The target is adenylate kinase from Verrucomicrobiota.

Target sequence: MKFRSLLLLGAPGSGKGTQGQILAQIPGFVHLSSGDLFRSLDPASDLGKLFRQYADRGQLAPDELTIRVWRDHVQTLIASGRYRPATDFLVLDGIPRNANQLAQISVYVDILHVFHLSCPDRDVLIQRLAGRAHQANRTDDVDPKVILRRISVYETETKPLLGGIPQERIHDINADQLPYQVLRQILQALP

Starting minibinder sequence: MKLKDFDWESEPGGEPLKLILKAAKKLYPDIDFPEFIRSKKFIKMFDYFDNITFEELKAIADRR

Predicted starting complex, target first:
């Protein structure tokens, strides 16, 4: 049995995390943020240092390791009762990031809907990322070179995932709206 | 303040969404909530709430 899942796609700063956090406050949705997962790793551990190094450079960690850490985290959520596969949707945010990750994670998940949060105005993305850097430990959000690298990685490695997903499952949503209005459009697309 | 004018970015706890969910349960008390949030009834409630005030939403949520 595969985990019923929704996938949030969008460039850094598009509001994926905001929507995931809002959805998680609704019973039946469990937000699974790759960023929060990787930030929960012990920063002194080899894994924590390695993931921080990739993140600081705007690069993706090795796929097989990423999927293993993700899978172990999902098992923890099931064991603690925070994710109940029979009743809940996973809201995937940050994984998969490329075609190889999509292929590997598809053994475990059934991606029923993809919400592409599109934001063509890069100044909006940069402004949102700069604002997030003031909150804490987000060095990848402060350096303009890192910000542009992250946008480039998304455009070259992650956005093409849309081409490998049935178009009827893809919902293109304007990310330059109030979070309330983006949420409305997400919920309108669900059966 | 109308709900659509609320600064969602400055409100970390999702208070307006929690009030919407509470008000929905008061208006439709017998509905199974996970199924309800995917229903056309719940989506149409956003149209109802677009132009009410935060105080009006709270009054609905606190009824009884």

Every structure and binding effect described here is computed, and none has been measured.

The first design puts valine in place of Ile37, in the binder's second helix. The starting binder has no reliable placement on the target, so the isoleucine has no contacts to report. The modelled interaction gets stronger, and this design becomes the incumbent, the best so far and the basis for further changes. Val37 rests against the target's Ile26. Valine is still branched and hydrophobic but one carbon smaller, which may let the helix settle against this target loop.

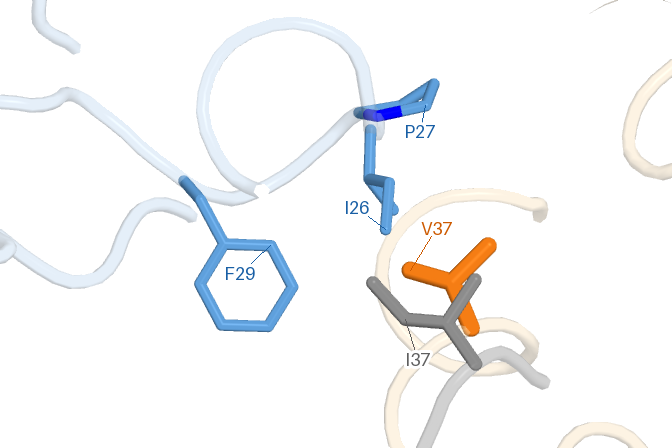
Valine (new, orange) in place of binder Ile37 (old, gray), with target Ile26, Pro27 and Phe29 (blue). The close-ups each come from a single predicted structure, whose polar contacts are dashed; a bond that most other predictions lack is treated as absent in the text.

The second design has glutamine in place of Ile43, a third-helix residue lying against the target's Leu187 and Gln188. The modelled interaction gets much stronger, and Gln43 is carried forward. The glutamine itself only grazes target Arg184 and Gln188, but the binder repositions. Its Leu17 now meets target Ile22, Pro179 and Tyr180, while its Trp8 leaves target Ile22 and its Pro12 leaves target Thr18 and Gln21. The benefit probably comes from this new seating more than from the glutamine's own contacts.

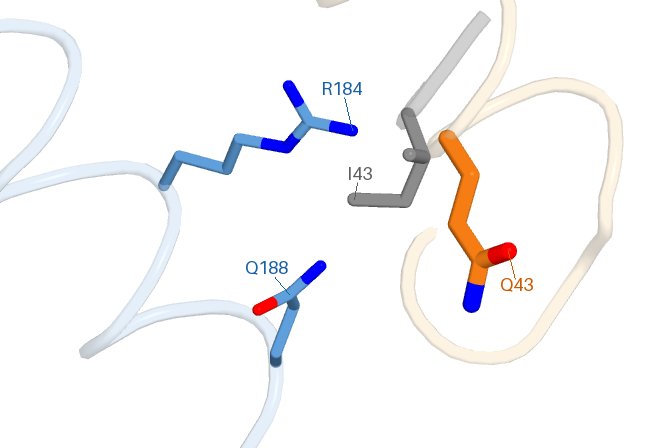
Glutamine in place of binder Ile43, with the binders superimposed beside target Arg184 and Gln188.

The third design combines valine in place of Glu9, arginine in place of Lys18 and alanine in place of Phe46. In the incumbent, Glu9 forms a salt bridge with target Arg128, Lys18 touches target Ile22, and Phe46 lies against target Tyr180 and Arg184. The modelled interaction becomes far weaker, and the changes are dropped. No dependable binding arrangement remains. Removing the large phenyl ring plausibly leaves a gap at the interface, though the three effects cannot be separated.

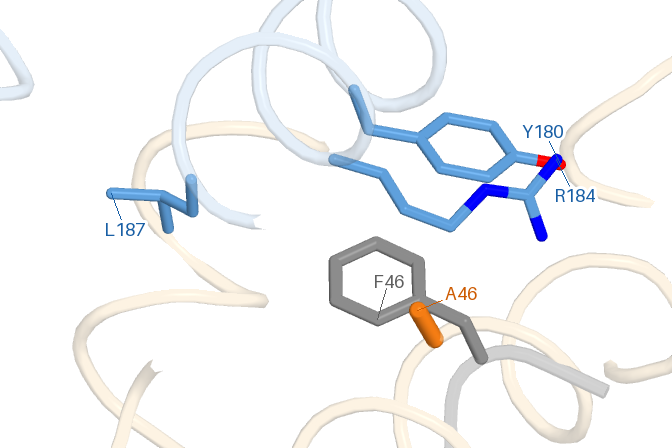
Alanine in place of binder Phe46, near target Tyr180, Arg184 and Leu187.

Glutamate in place of Asp50 makes the fourth design. The aspartate, on the binder's third helix, hydrogen-bonds to target Tyr180 and Gln181. The modelled interaction is essentially unchanged, so the incumbent stays. The longer acid leans on Tyr180 without those hydrogen bonds. Elsewhere, binder Pro34 and Val37 gain contact with target Ile26, while binder Ile20 loses target Leu183, so gains and losses may cancel.

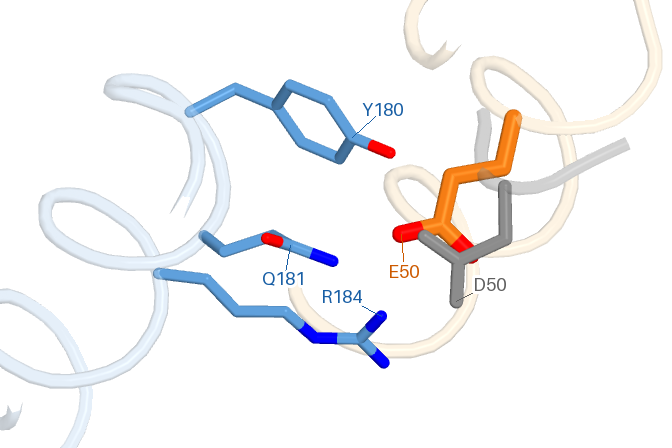
Glutamate in place of binder Asp50, beside target Tyr180, Gln181 and Arg184.

The fifth design has tyrosine in place of Leu3, methionine in place of Trp8 and glutamate in place of Phe46. All three original residues touch target Tyr180, with Trp8 also reaching target Pro179 and Phe46 target Arg184. A much weaker modelled interaction results, and the incumbent is retained. The binder can no longer be placed with confidence. Disturbing the hydrophobic cluster around Tyr180 while adding a charge to it is a likely cause, but no single change can be blamed.

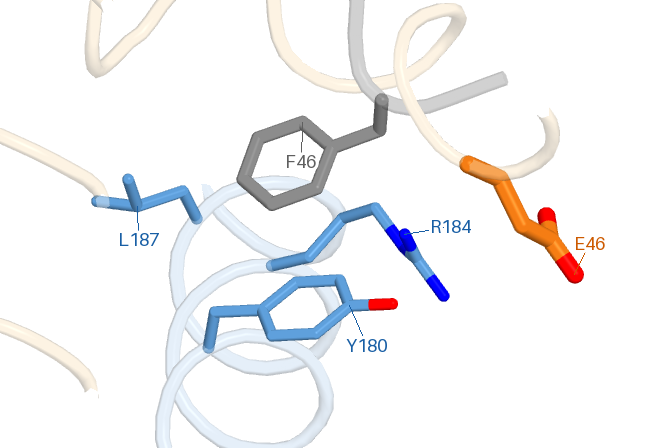
Glutamate in place of binder Phe46, with target Tyr180, Arg184 and Leu187.

The sixth design puts valine in place of Pro12, asparagine in place of Asp47 and leucine in place of Asp50. Pro12 only brushes target Gln135, whereas Asp47 makes a salt bridge with target Arg184 and Asp50 hydrogen-bonds to target Tyr180 and Gln181. The modelled interaction weakens sharply, and nothing is kept. There is no settled pose to inspect. Both acids are removed near the positive Arg184, so lost charge pairing is a reasonable guess.

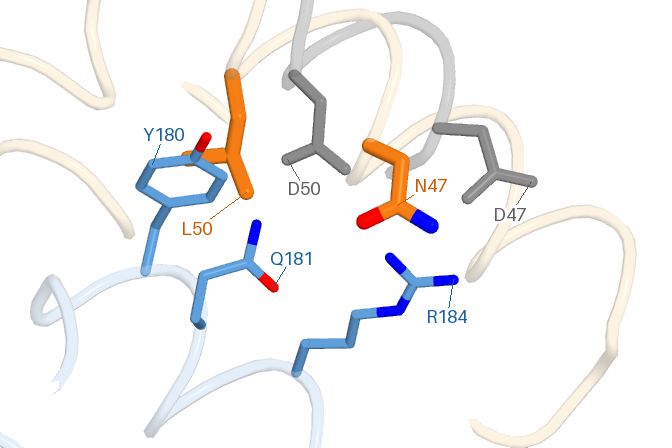
Leucine in place of binder Asp50 and asparagine in place of Asp47, overlaid on the earlier pose beside target Tyr180, Gln181 and Arg184.

The seventh design carries leucine in place of Phe36, methionine in place of Phe46 and glutamate in place of Asp50. Phe36 has no consistent target contact, Phe46 sits against target Tyr180 and Arg184, and Asp50 bonds to target Tyr180 and Gln181. The modelled interaction strengthens, and all three changes enter the incumbent. Met46 keeps the phenylalanine's partners, Glu50 both touches and hydrogen-bonds to Tyr180, and Leu36 stays off the interface. Binder Leu21 gains target Gln25, and binder Pro34 gains target Ile26 and Pro27. Since Glu50 alone made little difference, the gain probably involves one or both other changes, perhaps a flexible methionine fitting the same surface more easily.

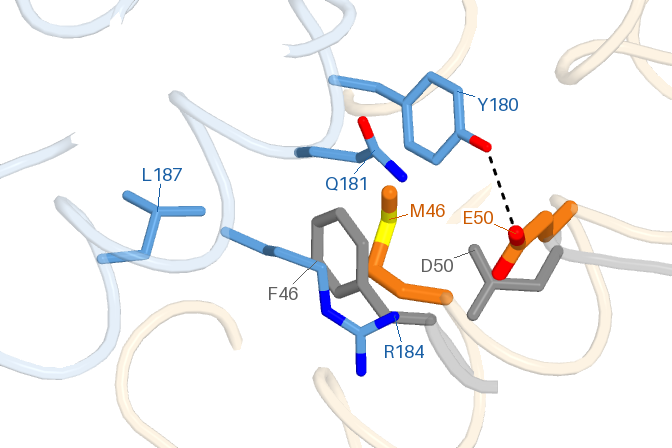
Glutamate in place of binder Asp50 and methionine in place of Phe46, with target Tyr180, Gln181, Arg184 and Leu187.

In the eighth design, valine stands in place of Pro34, a second-helix residue nestled against target Ile26 and Pro27. The modelled interaction gets far weaker, so the proline stays. The binder shifts, bringing Val34 onto target Leu187, pulling its Val37 off target Ile26 and separating its Phe42 from Leu187. Proline's compact, rigid ring may be what aligns this helix with the target loop.

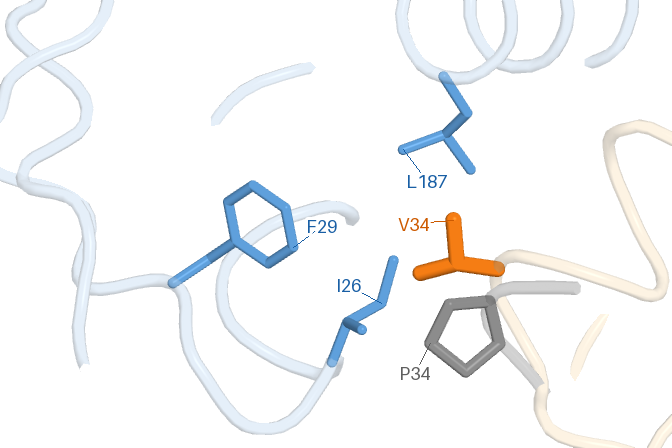
Valine in place of binder Pro34, with the binders superimposed near target Ile26, Phe29 and Leu187.

The ninth design has lysine in place of Leu21, which reaches from the binder's first helix to target Ile22 and Gln25. This greatly weakens the modelled interaction and is not adopted. The binder loses any well-defined position. A charged amine is probably costly to bury against the nonpolar Ile22, where it would give up water without finding a partner.

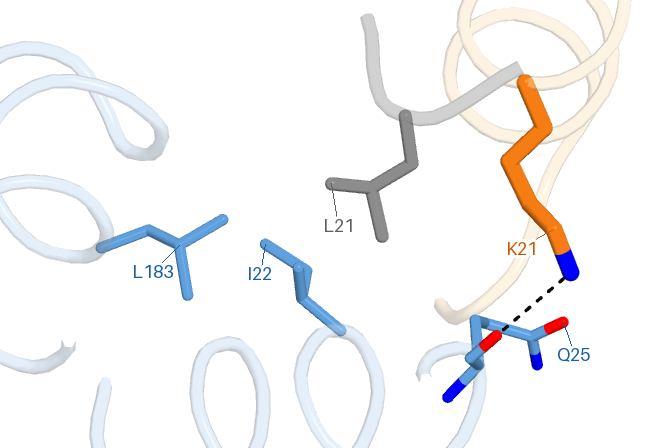
Lysine in place of binder Leu21, near target Ile22, Gln25 and Leu183.

The tenth design brings aspartate in place of Glu9, methionine in place of Gly14 and glutamate in place of Asp32. Glu9 pairs with target Arg128, Gly14 scarcely reaches target Thr18 and Ile22, and Asp32 has no regular target partner. The modelled interaction holds about level, leaving the incumbent as it is. Met14 covers target Thr18, Gln21 and Ile22, but the shorter Asp9 loses the salt bridge, and Glu32 still makes no lasting contact. The added packing may offset the lost charge pair.

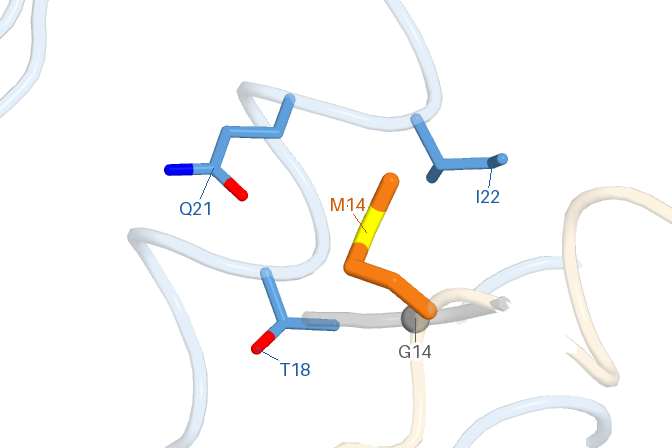
Methionine in place of binder Gly14, with target Thr18, Gln21 and Ile22.

The eleventh design has aspartate in place of Lys18, tryptophan in place of Gln43 and glutamate in place of Met46. Lys18 touches target Ile22, Gln43 by now hydrogen-bonds to target Arg184 and Gln188, and Met46 rests on target Tyr180 and Arg184. The modelled interaction is much weaker, and the set is discarded. No trustworthy pose emerges. Bulky tryptophan is unlikely to reproduce glutamine's hydrogen bonds, and both new acids land where hydrocarbon chains had packed, so any of the three could contribute.

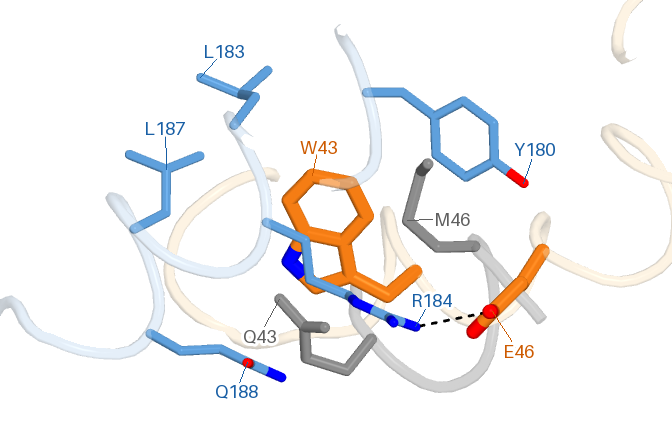
Tryptophan in place of binder Gln43 and glutamate in place of Met46, near target Tyr180, Arg184, Leu187 and Gln188.

The twelfth design puts threonine in place of Lys4, aspartate in place of Leu17 and isoleucine in place of Pro34. Lys4 skims target Leu178 and Tyr180, Leu17 sits among target Ile22, Pro179 and Tyr180, and Pro34 meets target Ile26 and Pro27. The modelled interaction weakens greatly, and the incumbent stands. The binder's placement becomes uncertain. A carboxylate in Leu17's hydrophobic niche is a likely problem, but isoleucine at position 34 resembles the valine that was damaging alone.

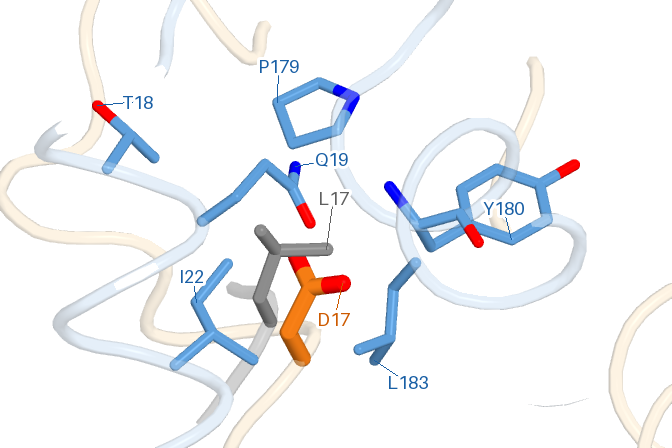
Aspartate in place of binder Leu17, among target Thr18, Ile22, Pro179, Tyr180 and Leu183.

The thirteenth design combines proline in place of Gly13, methionine in place of Gly14 and serine in place of Thr53. On the first helix, Gly13 lightly touches target Gln21 and Gly14 grazes target Thr18 and Ile22, while the loop residue Thr53 has no stable target contact. The modelled interaction gets stronger, making this the incumbent. Pro13 now lies against Thr18 and Met14 against Gln21 and Ile22, and Ser53 remains uninvolved. The backbone of binder Ser10 also gains a hydrogen bond to target Gln135. Filling the space left by two glycines probably helps, and may stiffen the helix start, though no change is tested alone.

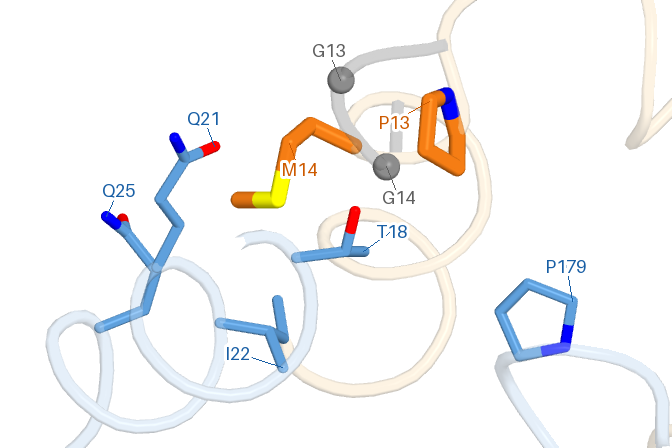
Methionine in place of binder Gly14 and proline in place of Gly13, with target Thr18, Gln21, Ile22, Gln25 and Pro179.

The fourteenth design has threonine in place of Glu9, aspartate in place of Glu11 and methionine in place of Arg38. Both glutamates make only glancing contact with target Gln135, as Glu9 now does with target Arg128. Arg38 lies along target Leu190 and hydrogen-bonds to the backbone of target Pro191. The modelled interaction turns far weaker, and the changes are set aside. Met38 meets target Phe29, Phe89 and Leu190 in a shifted pose that costs binder Ser10 its hydrogen bond and parts binder Pro13 from target Thr18. Losing arginine's polar anchor may let the binder slide, although the loop changes could also matter.

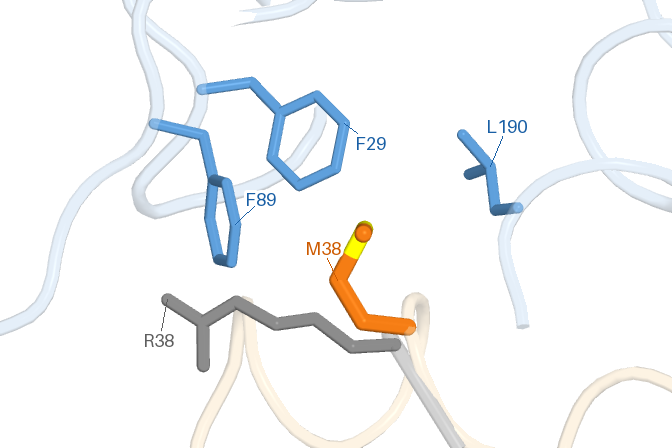
Methionine in place of binder Arg38, with the binders superimposed beside target Phe29, Phe89 and Leu190.

The fifteenth design puts methionine in place of Leu21, which now touches target Ile22. The modelled interaction stays about the same, and the incumbent keeps its leucine. Met21 holds on to Ile22 and adds target Ile26, while a few contacts elsewhere lapse, including binder Ile20 with target Tyr180. Set beside the lysine result, this suggests that hydrophobicity matters more here than exact shape.

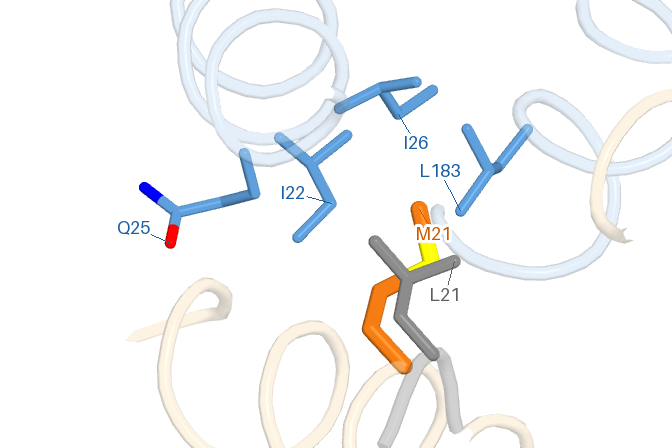
Methionine in place of binder Leu21, near target Ile22, Gln25, Ile26 and Leu183.

The best design overall is the thirteenth, with a confidently predicted interface and a much stronger modelled interaction than the starting binder. Its accumulated changes are Pro13, Met14, Leu36, Val37, Gln43, Met46, Glu50 and Ser53.

Final sequence: MKLKDFDWESEPPMEPLKLILKAAKKLYPDIDFPELVRSKKFQKMMDYFENISFEELKAIADRR

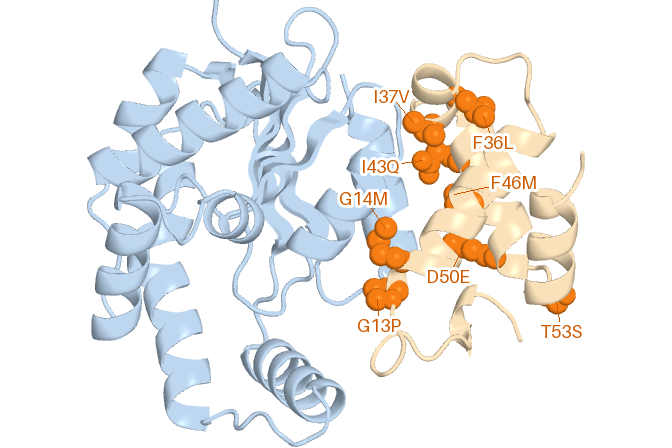
The whole final complex, with the target pale blue, the binder pale orange and side chains that differ from the start as orange spheres.

The predictions favor a binder that covers two hydrophobic areas of this target. Around target Ile22, Pro179 and Tyr180, they favor sizeable nonpolar side chains, supplied by binder Leu3, Trp8, Met14, Leu17, Ile20, Leu21 and Met46, with Pro13 extending the cover to target Thr18. Around target Ile26, Pro27 and Leu187, they favor the binder's compact Pro34 and Val37, flanked by Phe33 and Phe42.

Polar residues complete the predicted interface. Binder Gln43 hydrogen-bonds to target Arg184, binder Asp47 and Glu50 form salt bridges with that same arginine, and binder Arg38 reaches the backbone of target Pro191.

The clearest things to avoid in the binder, each shown by a single change, are lysine at position 21, valine at 34 and a return to isoleucine at 43. Evidence from combined changes also argues, less firmly, against acids at 17 or 46, alanine at 46, removing the acids at 47 and 50, and giving up Arg38.